# An antibody interface on a GPW/gp25 family protein

The target was a GPW/gp25 family protein from an uncultured Rikenella species, or possibly one domain of it. Its site comprised a helix, a neighbouring strand and nearby loops, and the binder was an antibody Fv.

Target sequence: MSSKTITQIVRLGRKTLEESIRDNIRTILLTSRGEVPFRPRFGLGAERLLGGGMQSLDIAYEVADQLSRYEKRIKVRQVVTTEPEPGRREVAIHYEILSTTELQTLTISNQ

Starting design: VH: QVQLVQSGAEVKKPGESVKVSCKASGYTFTDGYMHWVRQAPGQGLEWMGWIAPKFDLIQYNEKFKGRVTITADKSTSTAYMELSSLRSEDTAVYYCARQYRSDTYWGQGTTVTVSS VL: DIQMTQSPSSLSASVGDRVTITCKASQNISSFLAWYQQKPGKAPKLLISSASSLQSGVPSRFSGSGSGTDFTLTISSLQPEDFATYFCQQNYSMPVTFGQGTKVEIK

Predicted structure:
């Protein structure tokens, strides 16, 4: 096995961790409550979060609560809700990956 | 019974800072948000920011451009708002307000006067 | 920022009158609007949340309606204790913003 092959595997592993976390955050926040059998509190739902079904003051609290329950590999540092253009709601989640201490931002938006 | 008791009135000069305290009782302090809102004489209400102590999350109104610092001490159930680089237009009554779900409770207000 | 515009800025009415106050948002805020009452020298008091949900302990003569951009607070039969300033607040988008207020004076 060459040195090049080992380096590629390590880079793929690191990419997979960050991608795994981002994918899990999307799943948690965009899954409607009741879609997961036996987990009635799981999820916020895309329409609630992005479609105006939640008031902005509730978003940060509910996002932090969901992620504290279902994504333990991170610490949420900030949640920012904006509407940079009319009809385009964005939720930016700033988090720290606990194992690496790296800071990441995931922005979820409609469209 | 929910109570929010704020620190007393303050008189400041331009360029100084003020730190207003808000001591909470009658509920679980880490539940919900603590807001800071001000009202200049004869004017409407202006939202300054909130803190959610359970998650150590804070959001500021960008209008204040880093002049406001909101903190909470969970051990004393006390929230703080510090406003720096005071100007005469910062003369106002400053309120803390607790919000949890549909419940909203306000402190009595703290008058801050900024004059040369 | 979402601007909240109230009208009228002030009004005079007699006890028993029906009073209507409007609030217009600069963009669609769904139903995420609250109404507050403030008496001189006092902190605001929440009357209505989510455009139409009456808070506990608030008299049934107060009602709210509307969605989208246009909202209305109605006092069906004005009482002497209703002399106050009323204002709306949106909770749809940050920053939280308030209307300028409507002063209700009893004639």
């Amino acid at each position: 096995m060459s040195s090049k092959t080992i380096t590629q595997i390590v880079r793929l592993g690191r990419k997979t961790l960050e991608e795994s976390i981002r994918d899990n955050i999307r799943t948690i926040l965009l899954t409607s409550r009741g879609e997961v059998p036996f987990r009635p509190r799981f999820g916020l739902g895309a329409e609630r979060l992005l479609g105006g079904g939640m008031q902005s003051l509730d978003i940060a609290y509910e996002v932090a609560d969901q992620l504290s329950r279902y994504e333990k590999r991170i610490k949420v540092r900030q949640v920012v809700t904006t509407e940079p253009e009319p009809g385009r709601r964005e939720v930016a989640i700033h988090y720290e990956i606990l194992s690496t201490t790296e800071l990441q931002t995931l922005t979820i938006s409609n469209q | 019974q929910v109570q929010l008791v704020q620190s007393g009135a303050e008189v400041k000069k331009p360029g100084e800072s003020v730190k207003v305290s808000c001591k909470a009782s009658g509920y679980t302090f880490t539940d919900g948000y603590m807001h800071w809102v001000r009202q200049a004489p004869g004017q409407g209400l202006e939202w300054m920011g909130w803190i959610a102590p359970k998650f150590d999350l804070i959001q500021y109104n960008e209008k204040f451009k880093g002049r406001v610092t909101i903190t909470a001490d969970k051990s004393t159930s006390t929230a703080y708002m510090e406003l720096s680089s005071l100007r005469s237009e910062d003369t106002a009554v400053y309120y803390c307000a607790r919000q949890y779900r549909s419940d909203t409770y306000w402190g009595q207000g703290t008058t801050v006067t900024v004059s040369s | 920022d979402i601007q909240m515009t109230q009208s009228p800025s002030s009004l005079s009415a007699s006890v028993g009158d029906r009073v209507t106050i409007t609030c217009k948002a600069s963009q669609n805020i769904s139903s995420f609007l609250a109404w507050y009452q403030q008496k001189p020298g006092k902190a605001p008091k929440l009357l209505i949340s989510s455009a139409s949900s009456l808070q506990s302990g608030v008299p049934s003569r107060f009602s709210g309606s509307g969605s989208g951009t246009d909202f209305t607070l109605t006092i069906s039969s004005l009482q002497p204790e209703d002399f106050a300033t009323y204002f709306c607040q949106q909770n749809y988008s940050m920053p939280v913003t308030f209307g300028q207020g409507t002063k209700v004076e009893i004639k």

The site's helix ran from Ser56 to Ser68, just after a loop carrying Gly52 to Gln55. The strand included Lys75 to Thr81, with Glu83 and Arg89 beyond it. Binder residues are marked HC (heavy chain) or LC (light chain), and all others belong to the target. Numbering is sequential along each chain.

All structures and outcome labels here came from computed predictions of the interface, with no affinity measured. Each mutant was made from, and compared with, the best design so far, called the working design.

## The helix face and the loop before it

The mutant HC p.Phe55Met/HC p.Tyr100Ile was predicted to be strongly deleterious. HC Phe55, in CDR-H2, had rested against target Tyr61, Ala64 and Asp65, while HC Tyr100, in CDR-H3, had grazed Tyr61. The mutant could not be placed reliably on the target. A flat ring may have covered the helix better than flexible methionine, but either replacement could have been responsible.

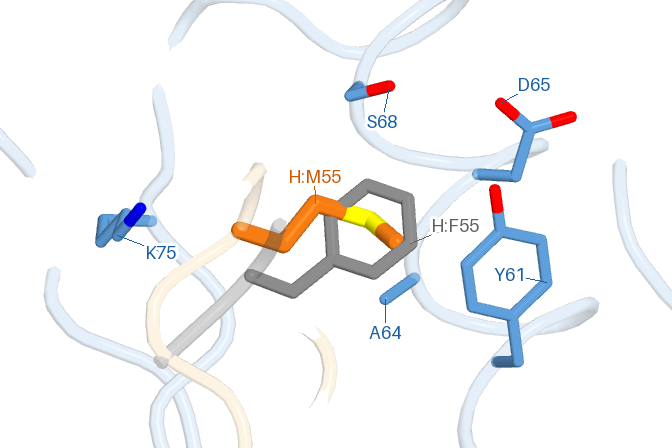
HC p.Phe55Met, with the old side chain gray, the new one orange, and target Tyr61, Ala64, Asp65, Ser68 and Lys75 blue. Only one of the repeated predictions is pictured each time, with dashes for its possible hydrogen bonds; only those that persist from model to model count as bonds in the text.

For HC p.Tyr100Ser/LC p.Ser30Ile, the prediction was neutral. HC Ser100 gave up the faint contact with target Tyr61, and LC Ile30, in CDR-L1, began to brush Gly52. Elsewhere, hydrogen bonds to the Thr81 backbone appeared, while LC Val96 left target Leu57. The HC Tyr100 ring seemed dispensable, which cast more suspicion on the earlier loss of HC Phe55.

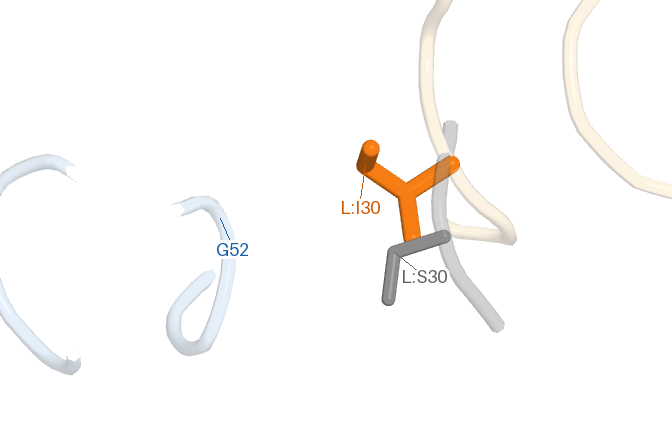
LC p.Ser30Ile beside target Gly52.

HC p.Asp31Asn/LC p.Phe32Lys was predicted to be neutral. HC residue 31, in CDR-H1, only skimmed target Tyr61, with or without its charge. LC Phe32 had lain along the loop from Gly52 to Gln55, whereas lysine kept the Gln55 packing and hydrogen-bonded to the Gly52 and Gly53 backbone. Polar contacts may have compensated for the lost ring.

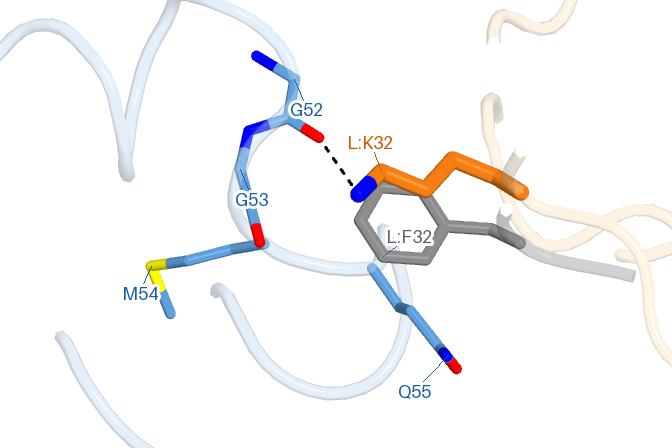
LC p.Phe32Lys with target Gly52, Gly53, Met54 and Gln55.

The pair LC p.Phe32Leu/LC p.Ser93Gln was predicted to be beneficial, and both replacements entered the working design. LC Leu32 kept only the packing against target Gln55, while LC Gln93, in CDR-L3, stayed as loosely associated with Ser56 and Glu83 as serine had been. A smaller hydrophobic side chain may have fitted the loop more easily, although the contacts did not explain the gain or assign it to either replacement.

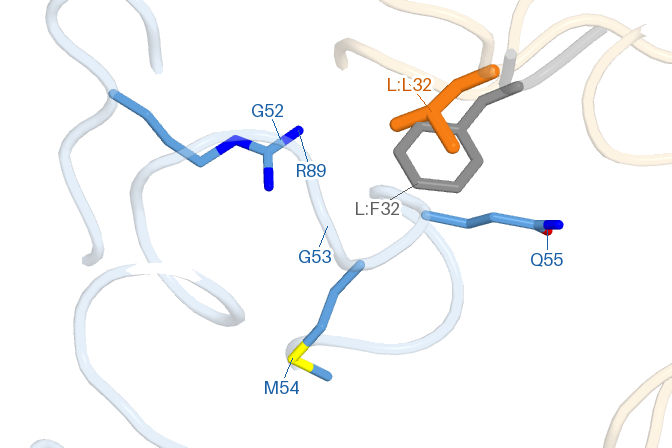
LC p.Phe32Leu with target Gly52 to Gln55 and Arg89.

LC p.Leu32Phe/LC p.Met94Tyr was predicted to be deleterious. The restored phenylalanine regained target Gly52 and Met54, and LC Tyr94 met Ser56 and Leu57 as methionine had. Around them, the LC Tyr92 backbone exchanged its hydrogen bond to Arg89 for one to Ser56, LC Asn91 lost a backbone bond to Ser56, and HC Gln99 lost its bond to Asp58. The added bulk may have shifted CDR-L3.

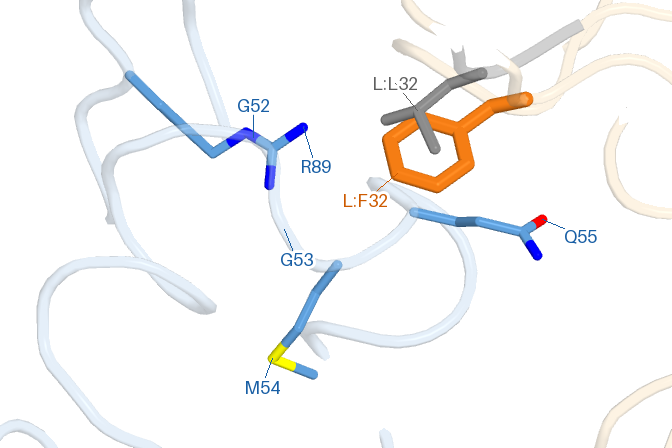
LC p.Leu32Phe with target Gly52 to Gln55 and Arg89.

## The helix and its flanking strand

The prediction for HC p.Tyr100Phe/LC p.Tyr92Val was deleterious. HC Phe100 made fuller contact with target Tyr61 than tyrosine had. LC Val92 still touched Glu83 but, lacking a hydroxyl, could not hydrogen-bond to it, and its backbone bonded to Ser56 instead of Arg89. Neighbouring CDR-L3 residues lost packing on Gln55 and Ser56. These losses plausibly outweighed the new packing.

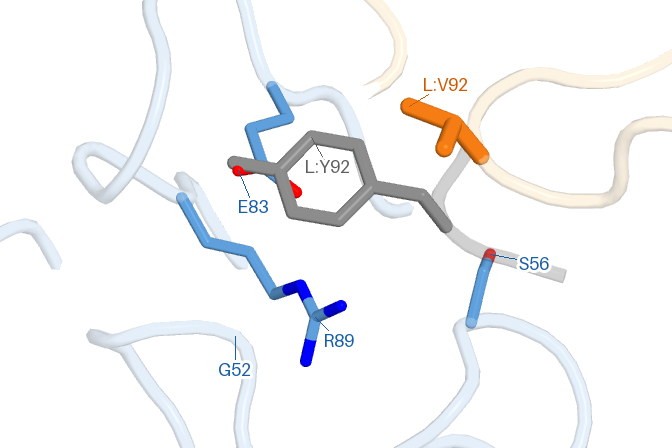
LC p.Tyr92Val among target Gly52, Ser56, Glu83 and Arg89.

HC p.Tyr33Trp/HC p.Leu57Tyr was predicted to be severely deleterious. HC Tyr33, in CDR-H1, had packed against target Leu57, Asp58 and Tyr61 and hydrogen-bonded to their backbone. HC Leu57, in CDR-H2, had sat on the strand at Val76 and Arg77. No dependable arrangement emerged for the mutant, so crowding by the larger rings remained only a possibility.

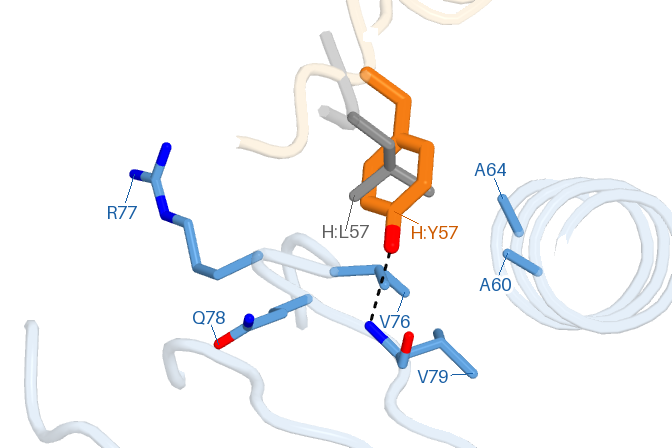
HC p.Leu57Tyr with target Ala60, Ala64 and Val76 to Val79.

With HC p.Tyr33Val/HC p.Phe55Ala, the predicted effect was strongly deleterious. HC Val33 retained only packing on target Tyr61. HC Ala55 kept Ala64 and its own backbone bond to Lys75, but no longer reached Tyr61 or Asp65. The bond from HC Gln99 to Asp58 also disappeared. Shortening both side chains probably uncovered too much of the helix for new contacts elsewhere to compensate.

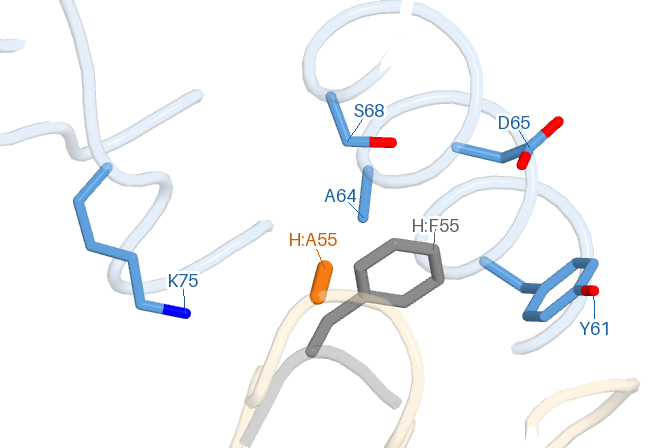
HC p.Phe55Ala with target Tyr61, Ala64, Asp65, Ser68 and Lys75.

HC p.Ala52Asn/LC p.Asn91Tyr was predicted to be highly deleterious. HC Ala52 had tucked against target Tyr61, while LC Asn91 had packed on Gln55 and used its backbone to hydrogen-bond with Ser56. Both replacements added volume near the helix and might have obstructed close approach, but the modelled complex was too uncertain to show this.

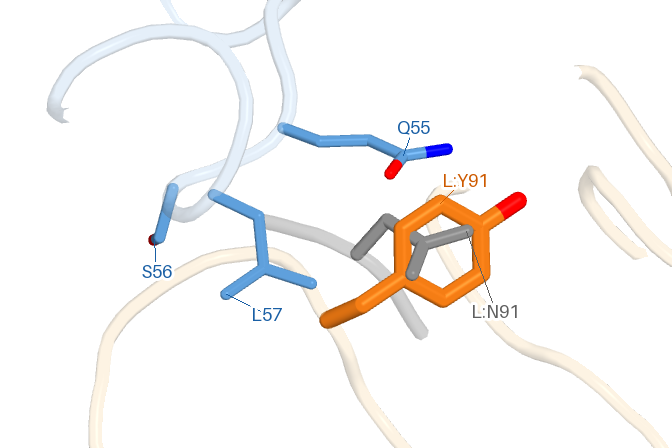
LC p.Asn91Tyr beside target Gln55, Ser56 and Leu57.

The combination HC p.Leu57Glu/LC p.Val96Ala was predicted to be strongly deleterious. HC Leu57 had covered target Val76 and Arg77, and LC Val96 had contacted target Leu57. Glutamate might seem a natural partner for Arg77, yet no convincing complex formed in the model. Burying a charge costs hydration, and alanine offers less hydrophobic surface than valine, so either could have contributed.

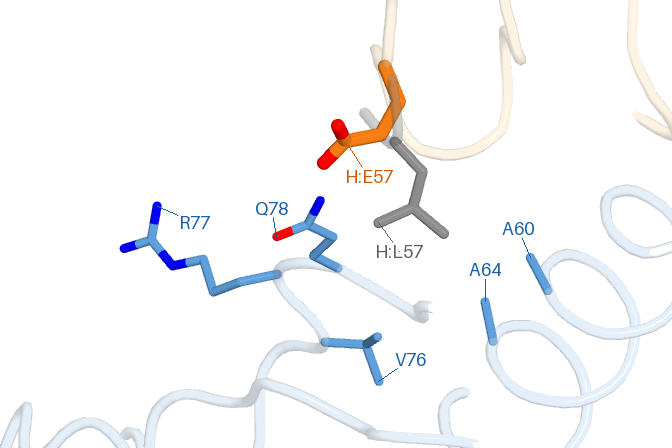
HC p.Leu57Glu with target Ala60, Ala64, Val76, Arg77 and Gln78.

For HC p.Asp56Gly/LC p.Gln27Asn, a deleterious effect was predicted. HC Asp56 had formed a salt bridge with target Lys75, and LC Gln27 a hydrogen bond with Glu83. Neither new residue held a lasting contact, presumably because glycine has no side chain and asparagine is shorter than glutamine. HC Gln99 also lost its bond to Asp58.

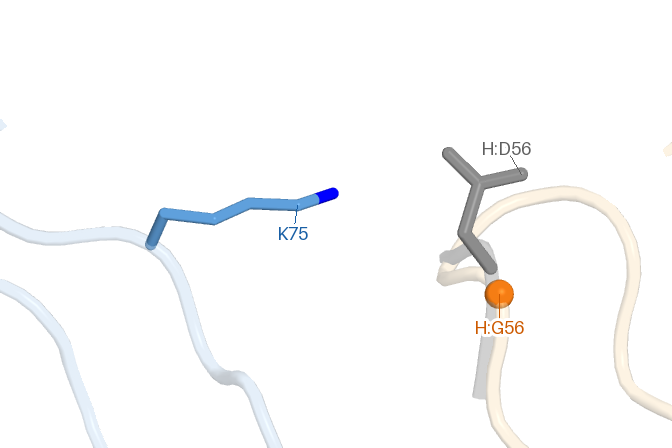
HC p.Asp56Gly beside target Lys75.

HC p.Tyr33Trp/HC p.Leu57Asp was predicted to be severely deleterious. Tryptophan removed the hydroxyl that had reached the helix backbone, and aspartate put a short, charged group where leucine had covered target Val76 and Arg77. The mutant had no trustworthy placement. Since both tryptophan mutants also changed HC Leu57, tryptophan could not be blamed alone.

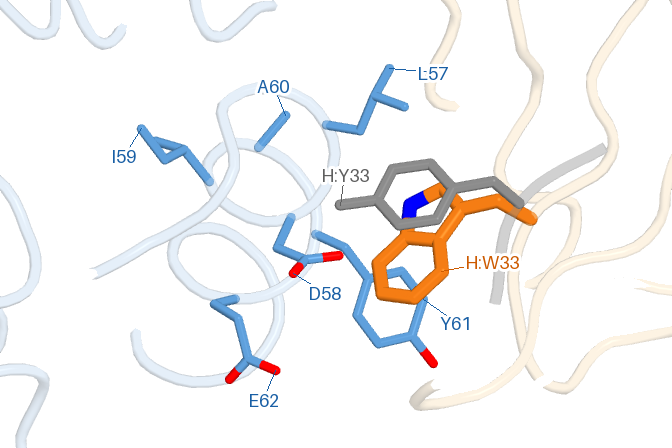
HC p.Tyr33Trp, laid onto the working design's pose, with target Leu57 to Glu62.

The prediction for HC p.Phe55Trp/HC p.Leu57Lys was strongly deleterious. The original CDR-H2 pair had spanned the helix and the strand, and the new contacts could not be established. Tryptophan may have been too large for the patch around target Tyr61 and Ala64. Lysine, like the acidic replacements before it, may have been poorly suited to leucine's packing role.

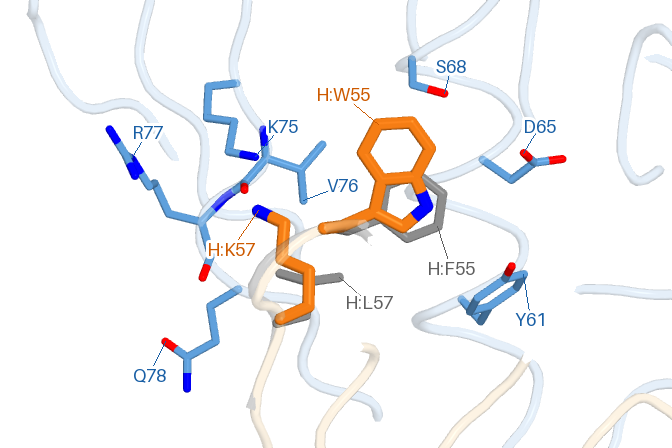
HC p.Phe55Trp/HC p.Leu57Lys, laid onto the working design's pose, with target Tyr61, Asp65, Ser68 and Lys75 to Gln78.

## The start of the helix and its surroundings

HC p.Thr30Trp/LC p.Asn91His was predicted to be highly deleterious. HC Thr30 had made only glancing contact with target Tyr61, whereas LC Asn91 had been closely engaged with Gln55 and Ser56. The mutant's position on the target was unresolved. Histidine may have fitted less well than the compact amide, though the large tryptophan was another possible cause.

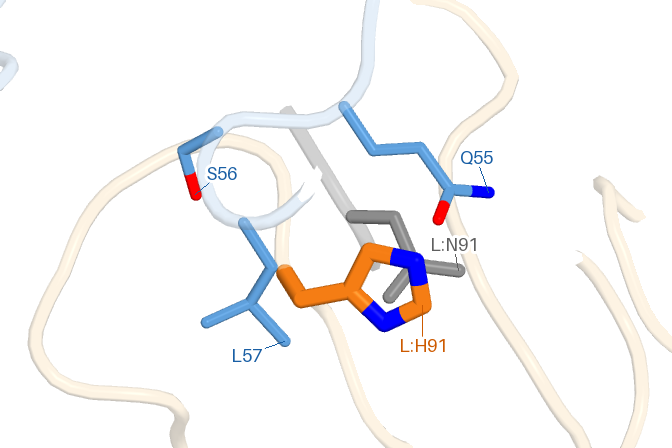
LC p.Asn91His beside target Gln55, Ser56 and Leu57.

Together, LC p.Asn91Leu/LC p.Met94Tyr were predicted to be strongly deleterious. LC Leu91 preserved the backbone bonds to target Ser56 but packed on Leu57 instead of Gln55, and LC Tyr94 kept methionine's partners. In the other chain, HC Gly32 and HC Gln99 lost their hydrogen bonds to Tyr61 and Asp58, respectively. Leucine is close to asparagine in shape, which hinted that the amide mattered, although LC Tyr94 had already appeared in a deleterious mutant.

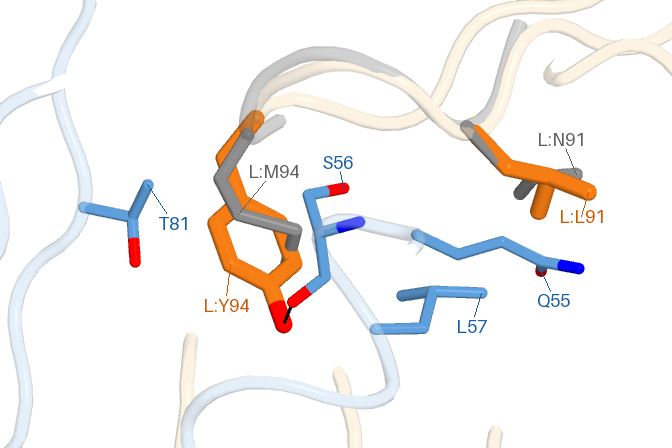
LC p.Asn91Leu/LC p.Met94Tyr with target Gln55, Ser56, Leu57 and Thr81.

HC p.Tyr33Glu/HC p.Gln99Trp was predicted to be neutral, leaving the working design unchanged. HC Glu33 lost tyrosine's hydrogen bonds and kept only the packing on target Tyr61. In CDR-H3, HC Trp99 maintained the bond to Asp58 and added packing on target Leu57. A gain there may have offset the loss, and HC Tyr33 was evidently replaceable in this setting.

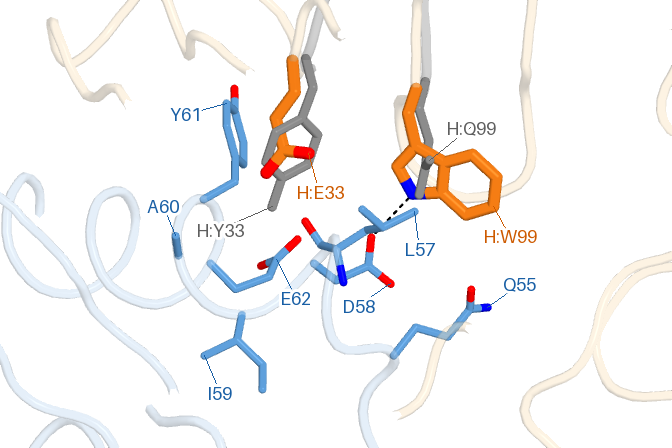
HC p.Tyr33Glu/HC p.Gln99Trp with target Gln55 and Leu57 to Glu62.

For HC p.Leu57Phe/LC p.Val96Ile, the predicted effect was severely deleterious. HC Phe57 spread beyond target Val76 and Arg77 to Ala60, Ala64, Gln78 and Val79. However, LC Ile96 scarcely reached target Leu57, HC Gln99 switched from Asp58 to Gln55, and HC Gly32 and LC Met94 lost contacts with Tyr61 and Ser56. Broader local packing may have come at the price of the overall fit.

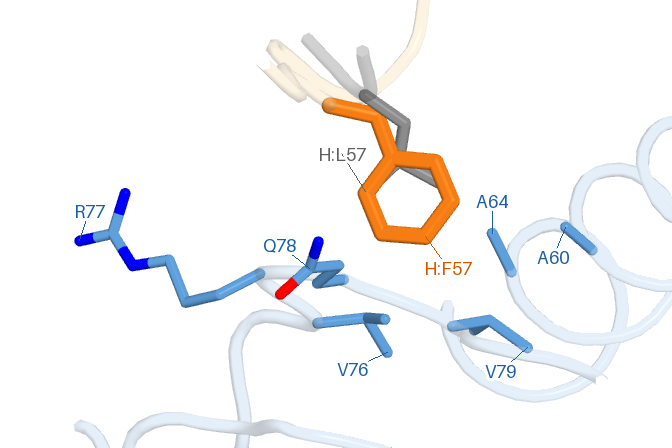
HC p.Leu57Phe with target Ala60, Ala64 and Val76 to Val79.

HC p.Gln99His/LC p.Gln93Ser was predicted to be beneficial and became the working design. HC His99 kept the hydrogen bond to target Asp58 and added packing on Leu57, as tryptophan had, while HC Tyr33 gained a bond to the Ala60 backbone. LC residue 93 returned to serine and remained marginal to Ser56 and Glu83. Histidine, whose ring can both pack and donate a hydrogen bond, was the likelier contributor, though it was not tested alone.

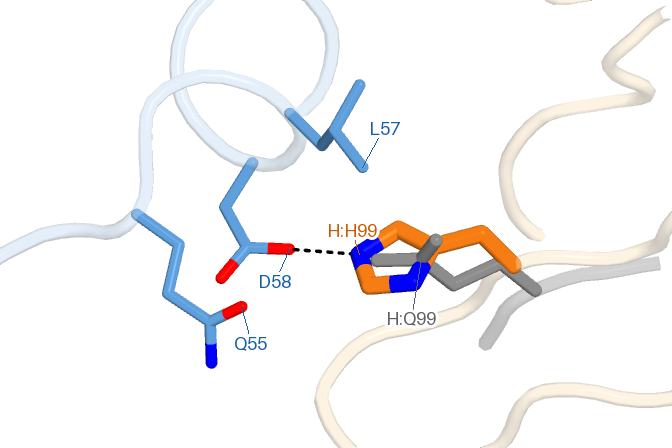
HC p.Gln99His with target Gln55, Leu57 and Asp58.

## The whole interface

That mutant was the best overall, differing from the start by HC p.Gln99His/LC p.Phe32Leu. It was predicted to be far better than the starting design, with moderate confidence in the modelled interface.

Final design: VH: QVQLVQSGAEVKKPGESVKVSCKASGYTFTDGYMHWVRQAPGQGLEWMGWIAPKFDLIQYNEKFKGRVTITADKSTSTAYMELSSLRSEDTAVYYCARHYRSDTYWGQGTTVTVSS VL: DIQMTQSPSSLSASVGDRVTITCKASQNISSLLAWYQQKPGKAPKLLISSASSLQSGVPSRFSGSGSGTDFTLTISSLQPEDFATYFCQQNYSMPVTFGQGTKVEIK

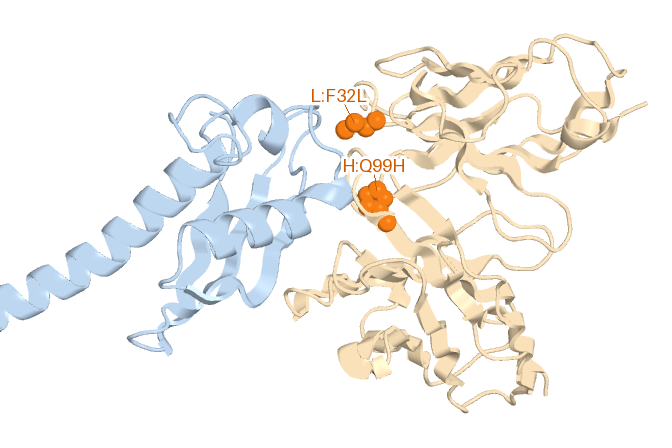
The final complex, with the target pale blue, the binder pale orange and side chains that differ from the start as orange spheres.

The predictions favored a binder that enclosed target Leu57 while satisfying the polar groups beside it. HC His35, LC Met94 and LC Val96 supplied packing, the small amide of LC Asn91 bonded to Gln55 and Ser56, and a hydrogen-bonding ring at HC 99 engaged both Leu57 and Asp58. At LC 32, the best designs carried a medium-sized hydrophobic side chain against Gln55.

Along the helix, the models favored tyrosine at HC 33 for packing and backbone bonds, phenylalanine at HC 55 over Tyr61 and Ala64, and leucine at HC 57 against the strand. LC Gln27 and LC Tyr92 provided hydrogen-bond donors long enough to reach Glu83. The final model also placed HC Trp50 on Ala60 and salt-bridged HC Lys54 to Asp65 and HC Arg101 to Glu62, although these positions were never varied.

The predictions disfavored mutants that replaced HC Phe55 or LC Asn91, put a charge or ring at HC 57, resized LC Val96, placed tyrosine at LC 94, or removed hydrogen bonds to Glu83. Because replacements came in pairs, each of these warnings was an inference. Extra contacts were a poor guide when they came with lost hydrogen bonds to the helix, particularly at Asp58.